# Editing a nanobody against a Naegleria RRM protein

The target was an RRM domain-containing protein from Naegleria.

Target sequence: MQNNTSMMKQRLNEEKDKDPEFLKRTICVLELPFVVDEQQVGNFFKKCDGGVKRLEIIRSGALVFSAAFVEFNKQKGKKKAIELSEKVGQEYDVIILSSEDFLEDKIPTRKEASKSAGSKNTTGGPCKNQ

Starting nanobody, numbered sequentially rather than by an antibody scheme: QVQLQESGGGLVQAGGSLRLSCAASGSTSRIYLMGWYRQAPGKEREFVAGISRRGKTNYADSVKGRFTISRDNDTVYLQMNSLKPEDTAVYYCAAEPLGDRSSREGYTYWGQGTQVTVSS

Every structure and effect described here was computed as a prediction, not measured.

## CDR3 and the edge of CDR2

The first candidate changed the binder's Ala94 to Ile, at the base of CDR3, and was predicted to leave binding about the same. Alanine had grazed the target's Leu63, and isoleucine merely grazed neighboring Ala62. Packing elsewhere shifted, with both gains and losses. The starting design remained the baseline, the best design so far and the one to receive the next edit.

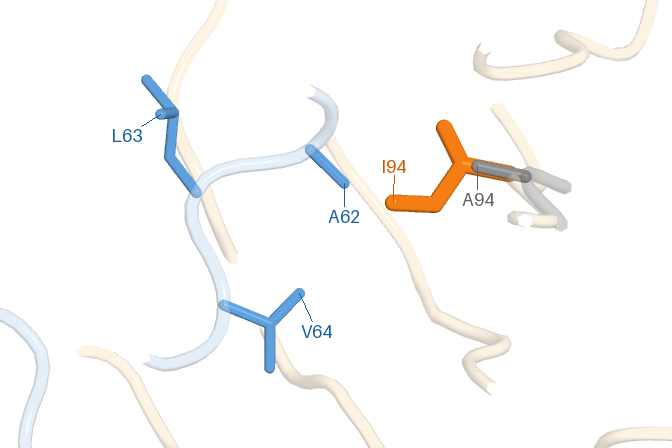
Ala94 to Ile, with the old side chain in gray, the new one in orange, and target residues Ala62, Leu63 and Val64 in blue. In every panel, a dashed line is a polar contact in that particular model; the text counts only contacts that most of the models share.

Changing Leu98 to Phe, further along CDR3, was predicted to weaken binding. Leucine had rested against the target's Asp105, whereas the larger ring settled on the target's Ile107. That looks like a more natural hydrophobic pairing, but it apparently did not make up for the fit that was lost.

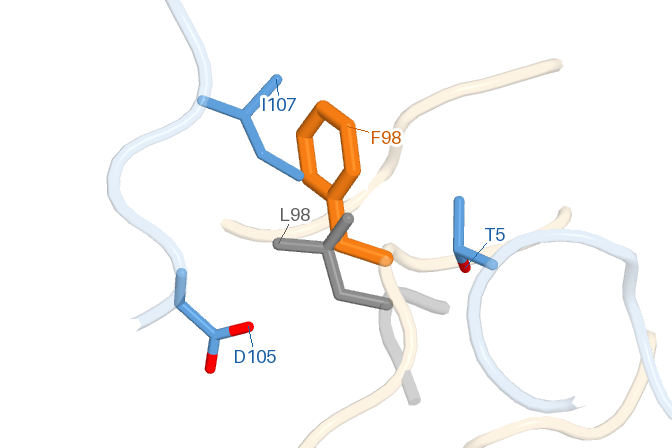
Leu98 to Phe, with target residues Thr5, Asp105 and Ile107.

With Glu96 to Met, also in CDR3, predicted binding weakened sharply. Glutamate had fitted against the target's Asn3, Gly61 and Leu63 while hydrogen bonding to the backbone of Ala62 and Leu63. Methionine has similar reach but no carboxylate to accept such bonds, a likely cause of the drop. The candidate could not be placed reliably on the target, so its own contacts were unknown.

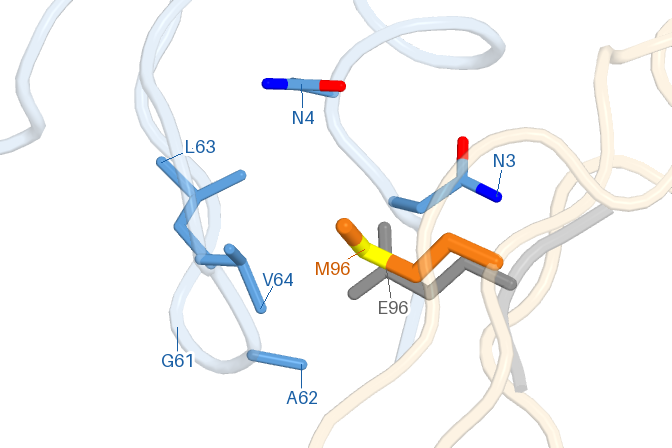
Glu96 to Met, with target residues Asn3, Gly61, Ala62 and Leu63.

The CDR3 edit Gly99 to Asn was predicted to weaken binding. Glycine's backbone had hydrogen bonded to Thr5 and Lys9 in a target helix. Asparagine lost those bonds and only brushed the target's Asp105, suggesting that a side chain here changed how the loop could lie.

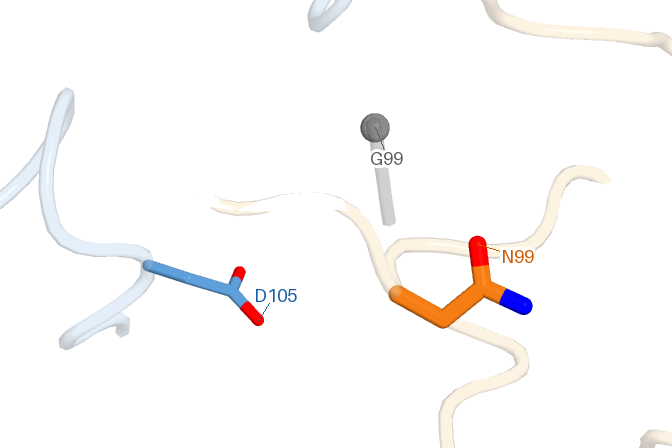
Gly99 to Asn beside the target's Asp105, with the old binder laid onto the new pose.

In CDR2, Thr57 to Val made little difference to predicted binding. Both side chains sat at the fringe of the target's Phe65, and no other contacts changed. The swap replaces a hydroxyl with a methyl group while keeping the shape, so that hydroxyl probably contributed little. The edit was not kept.

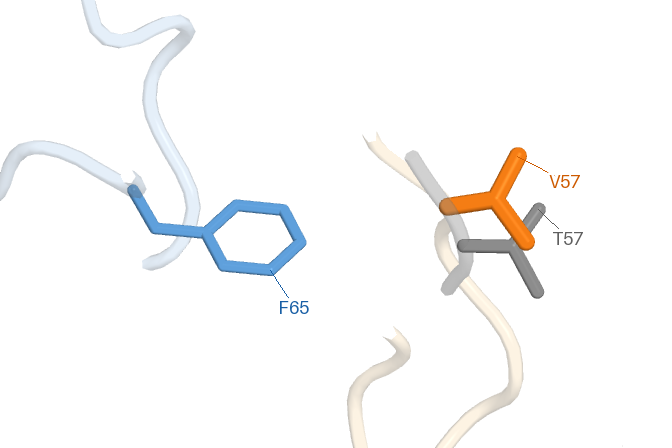
Thr57 to Val, with the target's Phe65.

Back in CDR3, Glu96 to Leu was predicted to weaken binding greatly. As with methionine, no dependable bound structure emerged. Although the target's Ala62 and Leu63 have hydrophobic side chains, glutamate had been bonding to their polar backbone. The two candidates together suggested that a nonpolar residue could not stand in for that interaction.

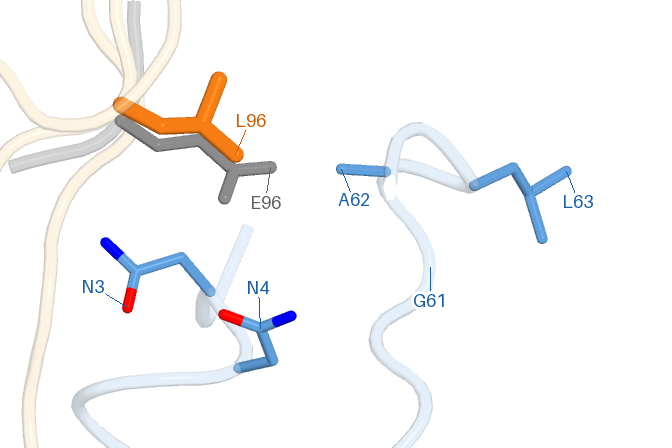
Glu96 to Leu, with target residues Asn3, Gly61, Ala62 and Leu63.

Changing Arg101 to Ala in CDR3 was predicted to strengthen binding. Arginine had hardly met the target's Lys9, but alanine packed against it, and the backbone of the binder's Asp100 gained a hydrogen bond to the target's Ser6. Removing a long, positive side chain near a lysine plausibly let the loop approach the helix. This candidate became the baseline.

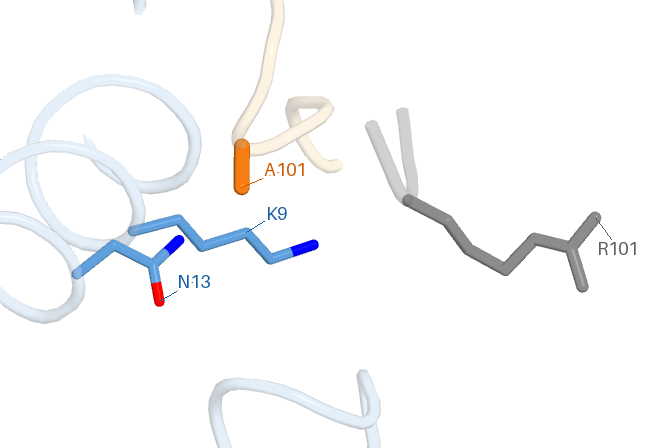
Arg101 to Ala near target residues Lys9 and Asn13, with the old binder laid onto the new pose.

On that baseline, Gly99 to Thr brought a large predicted weakening. The backbone bond to the target's Lys9 survived, but the one to Thr5 disappeared, as did the bond between the binder's Asp100 and the target's Ser6. Threonine branches close to the backbone and may have ruled out a loop shape that glycine allowed.

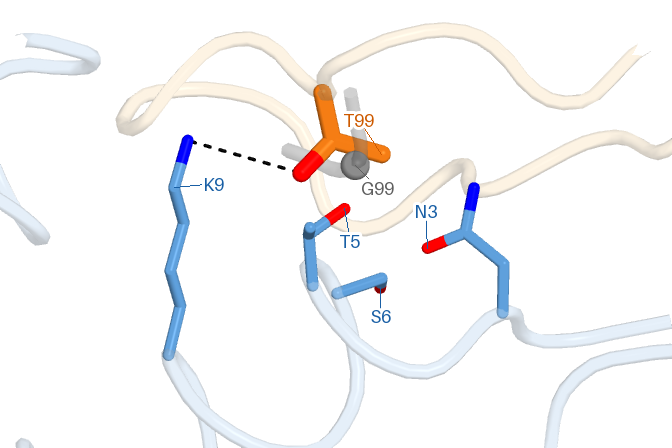
Gly99 to Thr, with target residues Asn3, Thr5, Ser6 and Lys9.

Next door, Leu98 to Ala was predicted to weaken binding. Packing against the target's Asp105 gave way to glancing contacts, and the binder's Asp100 and Ala101 lost their hold on the target's Ser6 and Lys9. With both a larger and a smaller replacement faring worse, leucine seemed well sized for this spot.

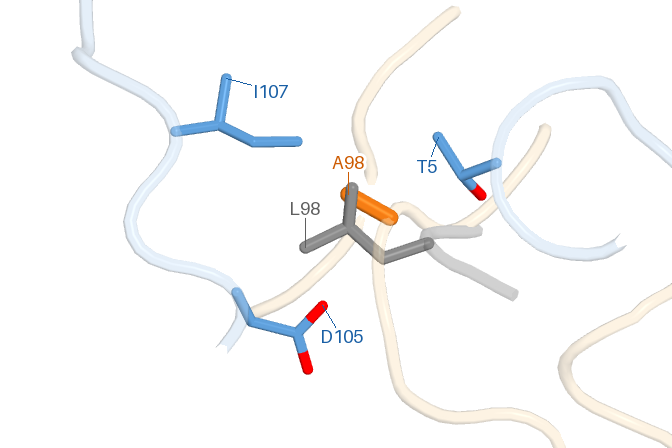
Leu98 to Ala, with target residues Thr5, Asp105 and Ile107.

## The target's Glu31 and Asp93

One candidate combined Tyr32 to Val in CDR1 with Arg54 to Tyr in CDR2, and its predicted binding was much weaker. Tyr32 had packed against the target's Thr5 and Glu31 and hydrogen bonded to the latter, while valine found no lasting contact. Arg54 had formed salt bridges with the target's Glu31 and Asp93. Its tyrosine replacement still lay against Glu31 and Ile95 but offered this acidic patch no charge. Either edit, or both, could have caused the drop.

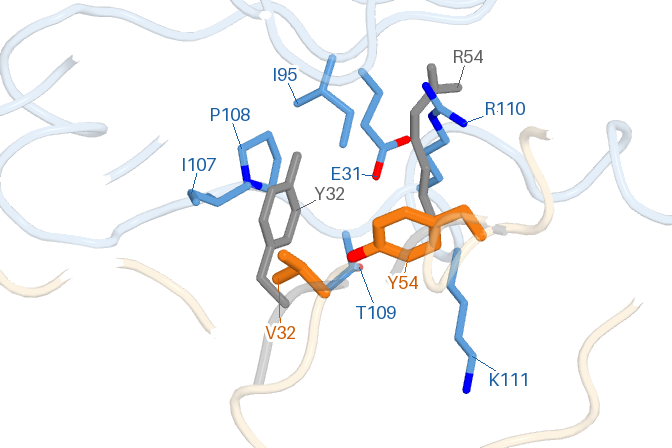
Arg54 to Tyr and Tyr32 to Val, with target residues including Glu31, Ile95 and Thr109.

Pairing Tyr32 to Ala with the CDR2 edit Lys56 to Ser was predicted to weaken binding severely. In the baseline, Lys56 made a salt bridge with the target's Asp93, bonded to the backbone of Glu31 and Asp93, and leaned on Phe65. Serine is short and uncharged, and alanine lacks tyrosine's ring and hydroxyl. The modelled complex was too uncertain to show new contacts, and the effects of the two edits could not be separated.

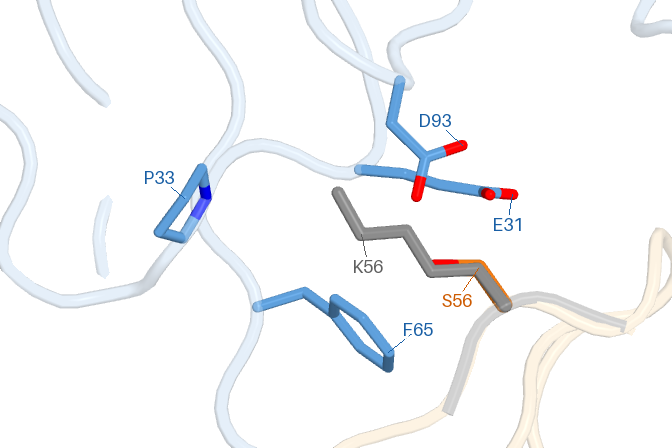
Lys56 to Ser, with the candidate laid onto the earlier design's pose beside target residues Glu31, Pro33, Phe65 and Asp93.

## The target's N-terminus and the loop around Leu63

Predicted binding weakened when Gly106 was changed to Tyr in CDR3. Both residues only skimmed the target's Met1, Gln2 and Asn3, so the contacts did not explain the result. One possibility is that the loop depended on glycine's flexibility.

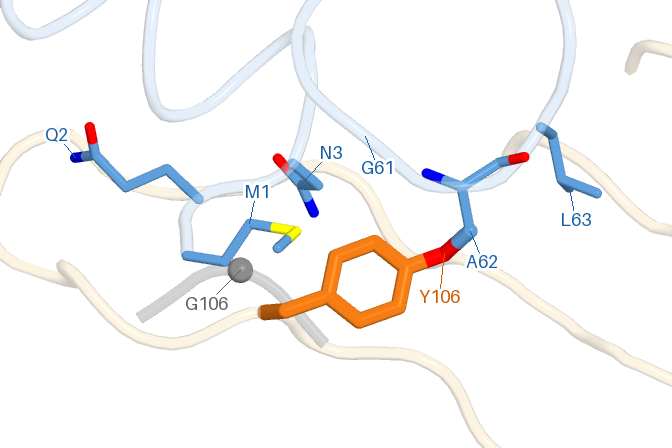
Gly106 to Tyr, with target residues including Met1, Gln2 and Asn3.

The CDR2 edit Gly50 to Ser was predicted to strengthen binding. Glycine had made only faint contact with the target's Phe65, whereas serine packed against Leu63 and hydrogen bonded to its backbone. A small polar side chain seemed to suit the exposed backbone of this otherwise hydrophobic loop. Elsewhere, the binder's Arg30 no longer sat close to the like-charged target Lys9, although the binder's Ala101 lost its packing on that lysine. Ser50 joined Ala101 in the baseline.

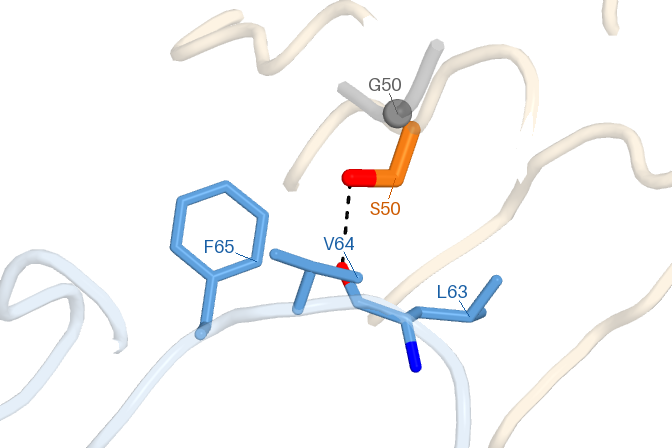
Gly50 to Ser, with target residues Leu63, Val64 and Phe65.

Nearby in CDR2, Ser52 to Asn was predicted to weaken binding by a wide margin. Serine had hydrogen bonded to the target's Glu31 and packed against both Glu31 and Phe65. Asparagine kept only the Phe65 contact, and the binder's Tyr32 lost its own bond to Glu31. Although still polar, the larger side chain appeared to upset the network around that glutamate.

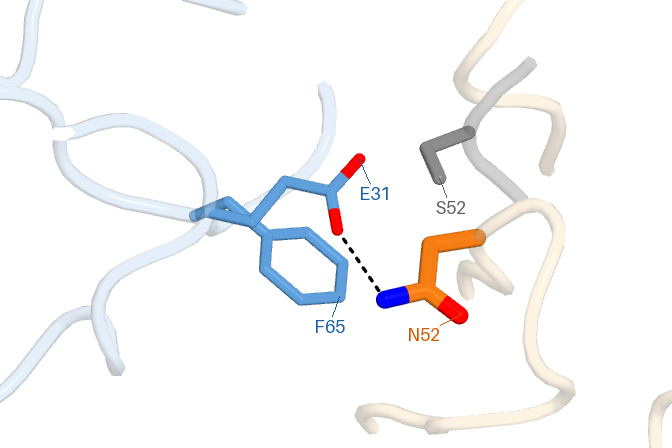
Ser52 to Asn, with target residues Glu31 and Phe65.

Changing Leu33 to Phe in CDR1 left predicted binding essentially unchanged. Either side chain nestled against the target's Leu63 and Phe65, so this hydrophobic surface seemed to accept both shapes. Some packing elsewhere was lost, and the baseline kept its leucine.

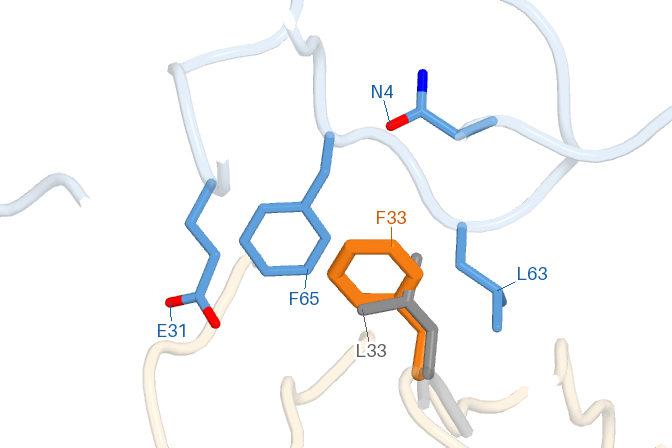
Leu33 to Phe, with target residues Asn4, Glu31, Leu63 and Phe65.

The next candidate joined Leu33 to Phe with the CDR3 edit Glu105 to Asp, a combination predicted to strengthen binding. Phe33 again covered the target's Leu63 and Phe65. The binder's Glu105 had only grazed the target's Gln2 and Ser6, but the shorter aspartate hydrogen bonded through its backbone to Asn3. The binder's Tyr107 gained packing on the target's Gln2, while it and Gly99 gave up backbone bonds to the target. Since Phe33 alone had been neutral, the gain probably came from the aspartate, by itself or in concert with Phe33. Both edits entered the baseline.

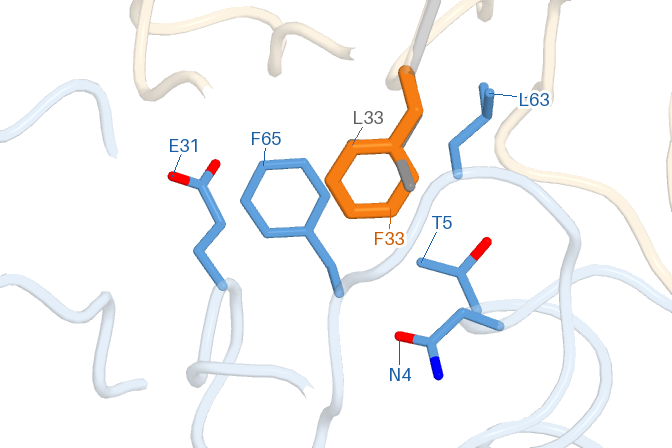
Leu33 to Phe in the paired candidate, with target residues including Glu31, Leu63 and Phe65.

## CDR3 along the target's Met1 to Lys9

Changing the binder's Tyr107 to Lys was predicted to weaken binding. The ring had lain against the target's Met1 and Gln2, while lysine scarcely reached Asn3. Backbone bonds from the binder's Asp105 and Thr108 to the target's Asn3 and Met1 also vanished. The binder's Gly99 and Ala101 regained contacts with the helix, but these apparently did not offset the losses at the N-terminus.

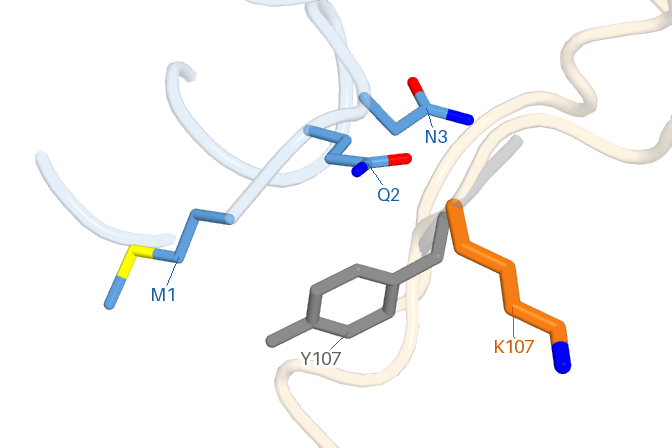
Tyr107 to Lys, with target residues Met1, Gln2 and Asn3.

For Gly99 to His in the binder, the prediction was much weaker binding. In this baseline glycine touched the target only lightly. Histidine packed against the target's Thr5, Ser6, Lys9, Phe102 and Leu103 and added hydrogen bonds, while the binder's Leu98 lost its packing on the target's Asp105. The contacts alone did not account for so large a drop. Crowding or loop strain would fit this result, as well as those for asparagine and threonine.

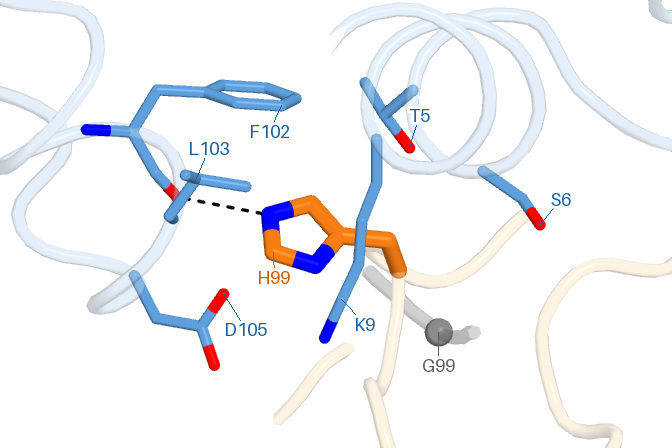
Gly99 to His, with target residues Thr5, Ser6, Lys9, Phe102, Leu103 and Asp105.

## The whole interface

The best design carried Leu33 to Phe, Gly50 to Ser, Arg101 to Ala and Glu105 to Asp. It was predicted to bind far more strongly than the starting nanobody, and its interface was modelled with confidence.

Final sequence: QVQLQESGGGLVQAGGSLRLSCAASGSTSRIYFMGWYRQAPGKEREFVASISRRGKTNYADSVKGRFTISRDNDTVYLQMNSLKPEDTAVYYCAAEPLGDASSRDGYTYWGQGTQVTVSS

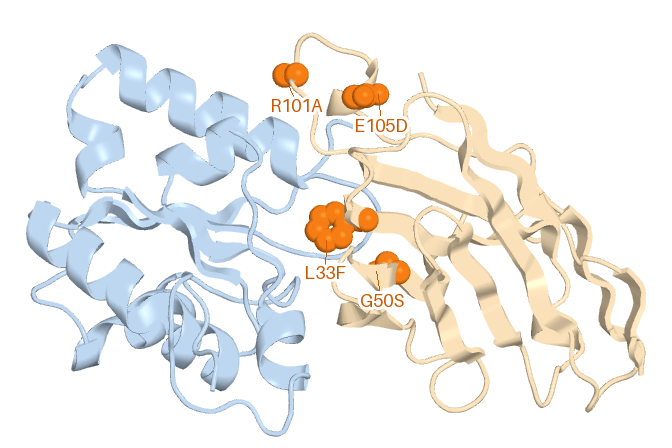
The final complex, with the target in pale blue, the binder in pale orange, and side chains that differ from the start as orange spheres.

At the target's acidic Glu31 and Asp93, the predictions favored positive charge from the binder's Arg54 and Lys56, supported by hydroxyl groups from Tyr32 and Ser52. Only Ser52 was tested alone, so the case for the others rested on paired edits and their contacts.

Along the target loop from Gly61 to Phe65, they favored a mix of polar and nonpolar partners. The binder's Glu96 and Ser50 bonded to the backbone, while leucine or phenylalanine at position 33 covered the hydrophobic side chains. The binder's Tyr37, Phe47 and Asn58 also engaged this loop but were never edited.

Near the target's N-terminus and the helix that follows, the preferred CDR3 had a medium-sized leucine at 98, glycines at 99 and 106, a small neutral residue at 101, aspartate at 105 (tested only alongside Phe33) and tyrosine at 107.

The predictions argued against hydrophobic replacements for the binder's Glu96, added side chains at Gly99 or Gly106, extra bulk at Ser52, and arginine at position 101 beside the target's Lys9. They favored small adjustments that left the polar anchors in place.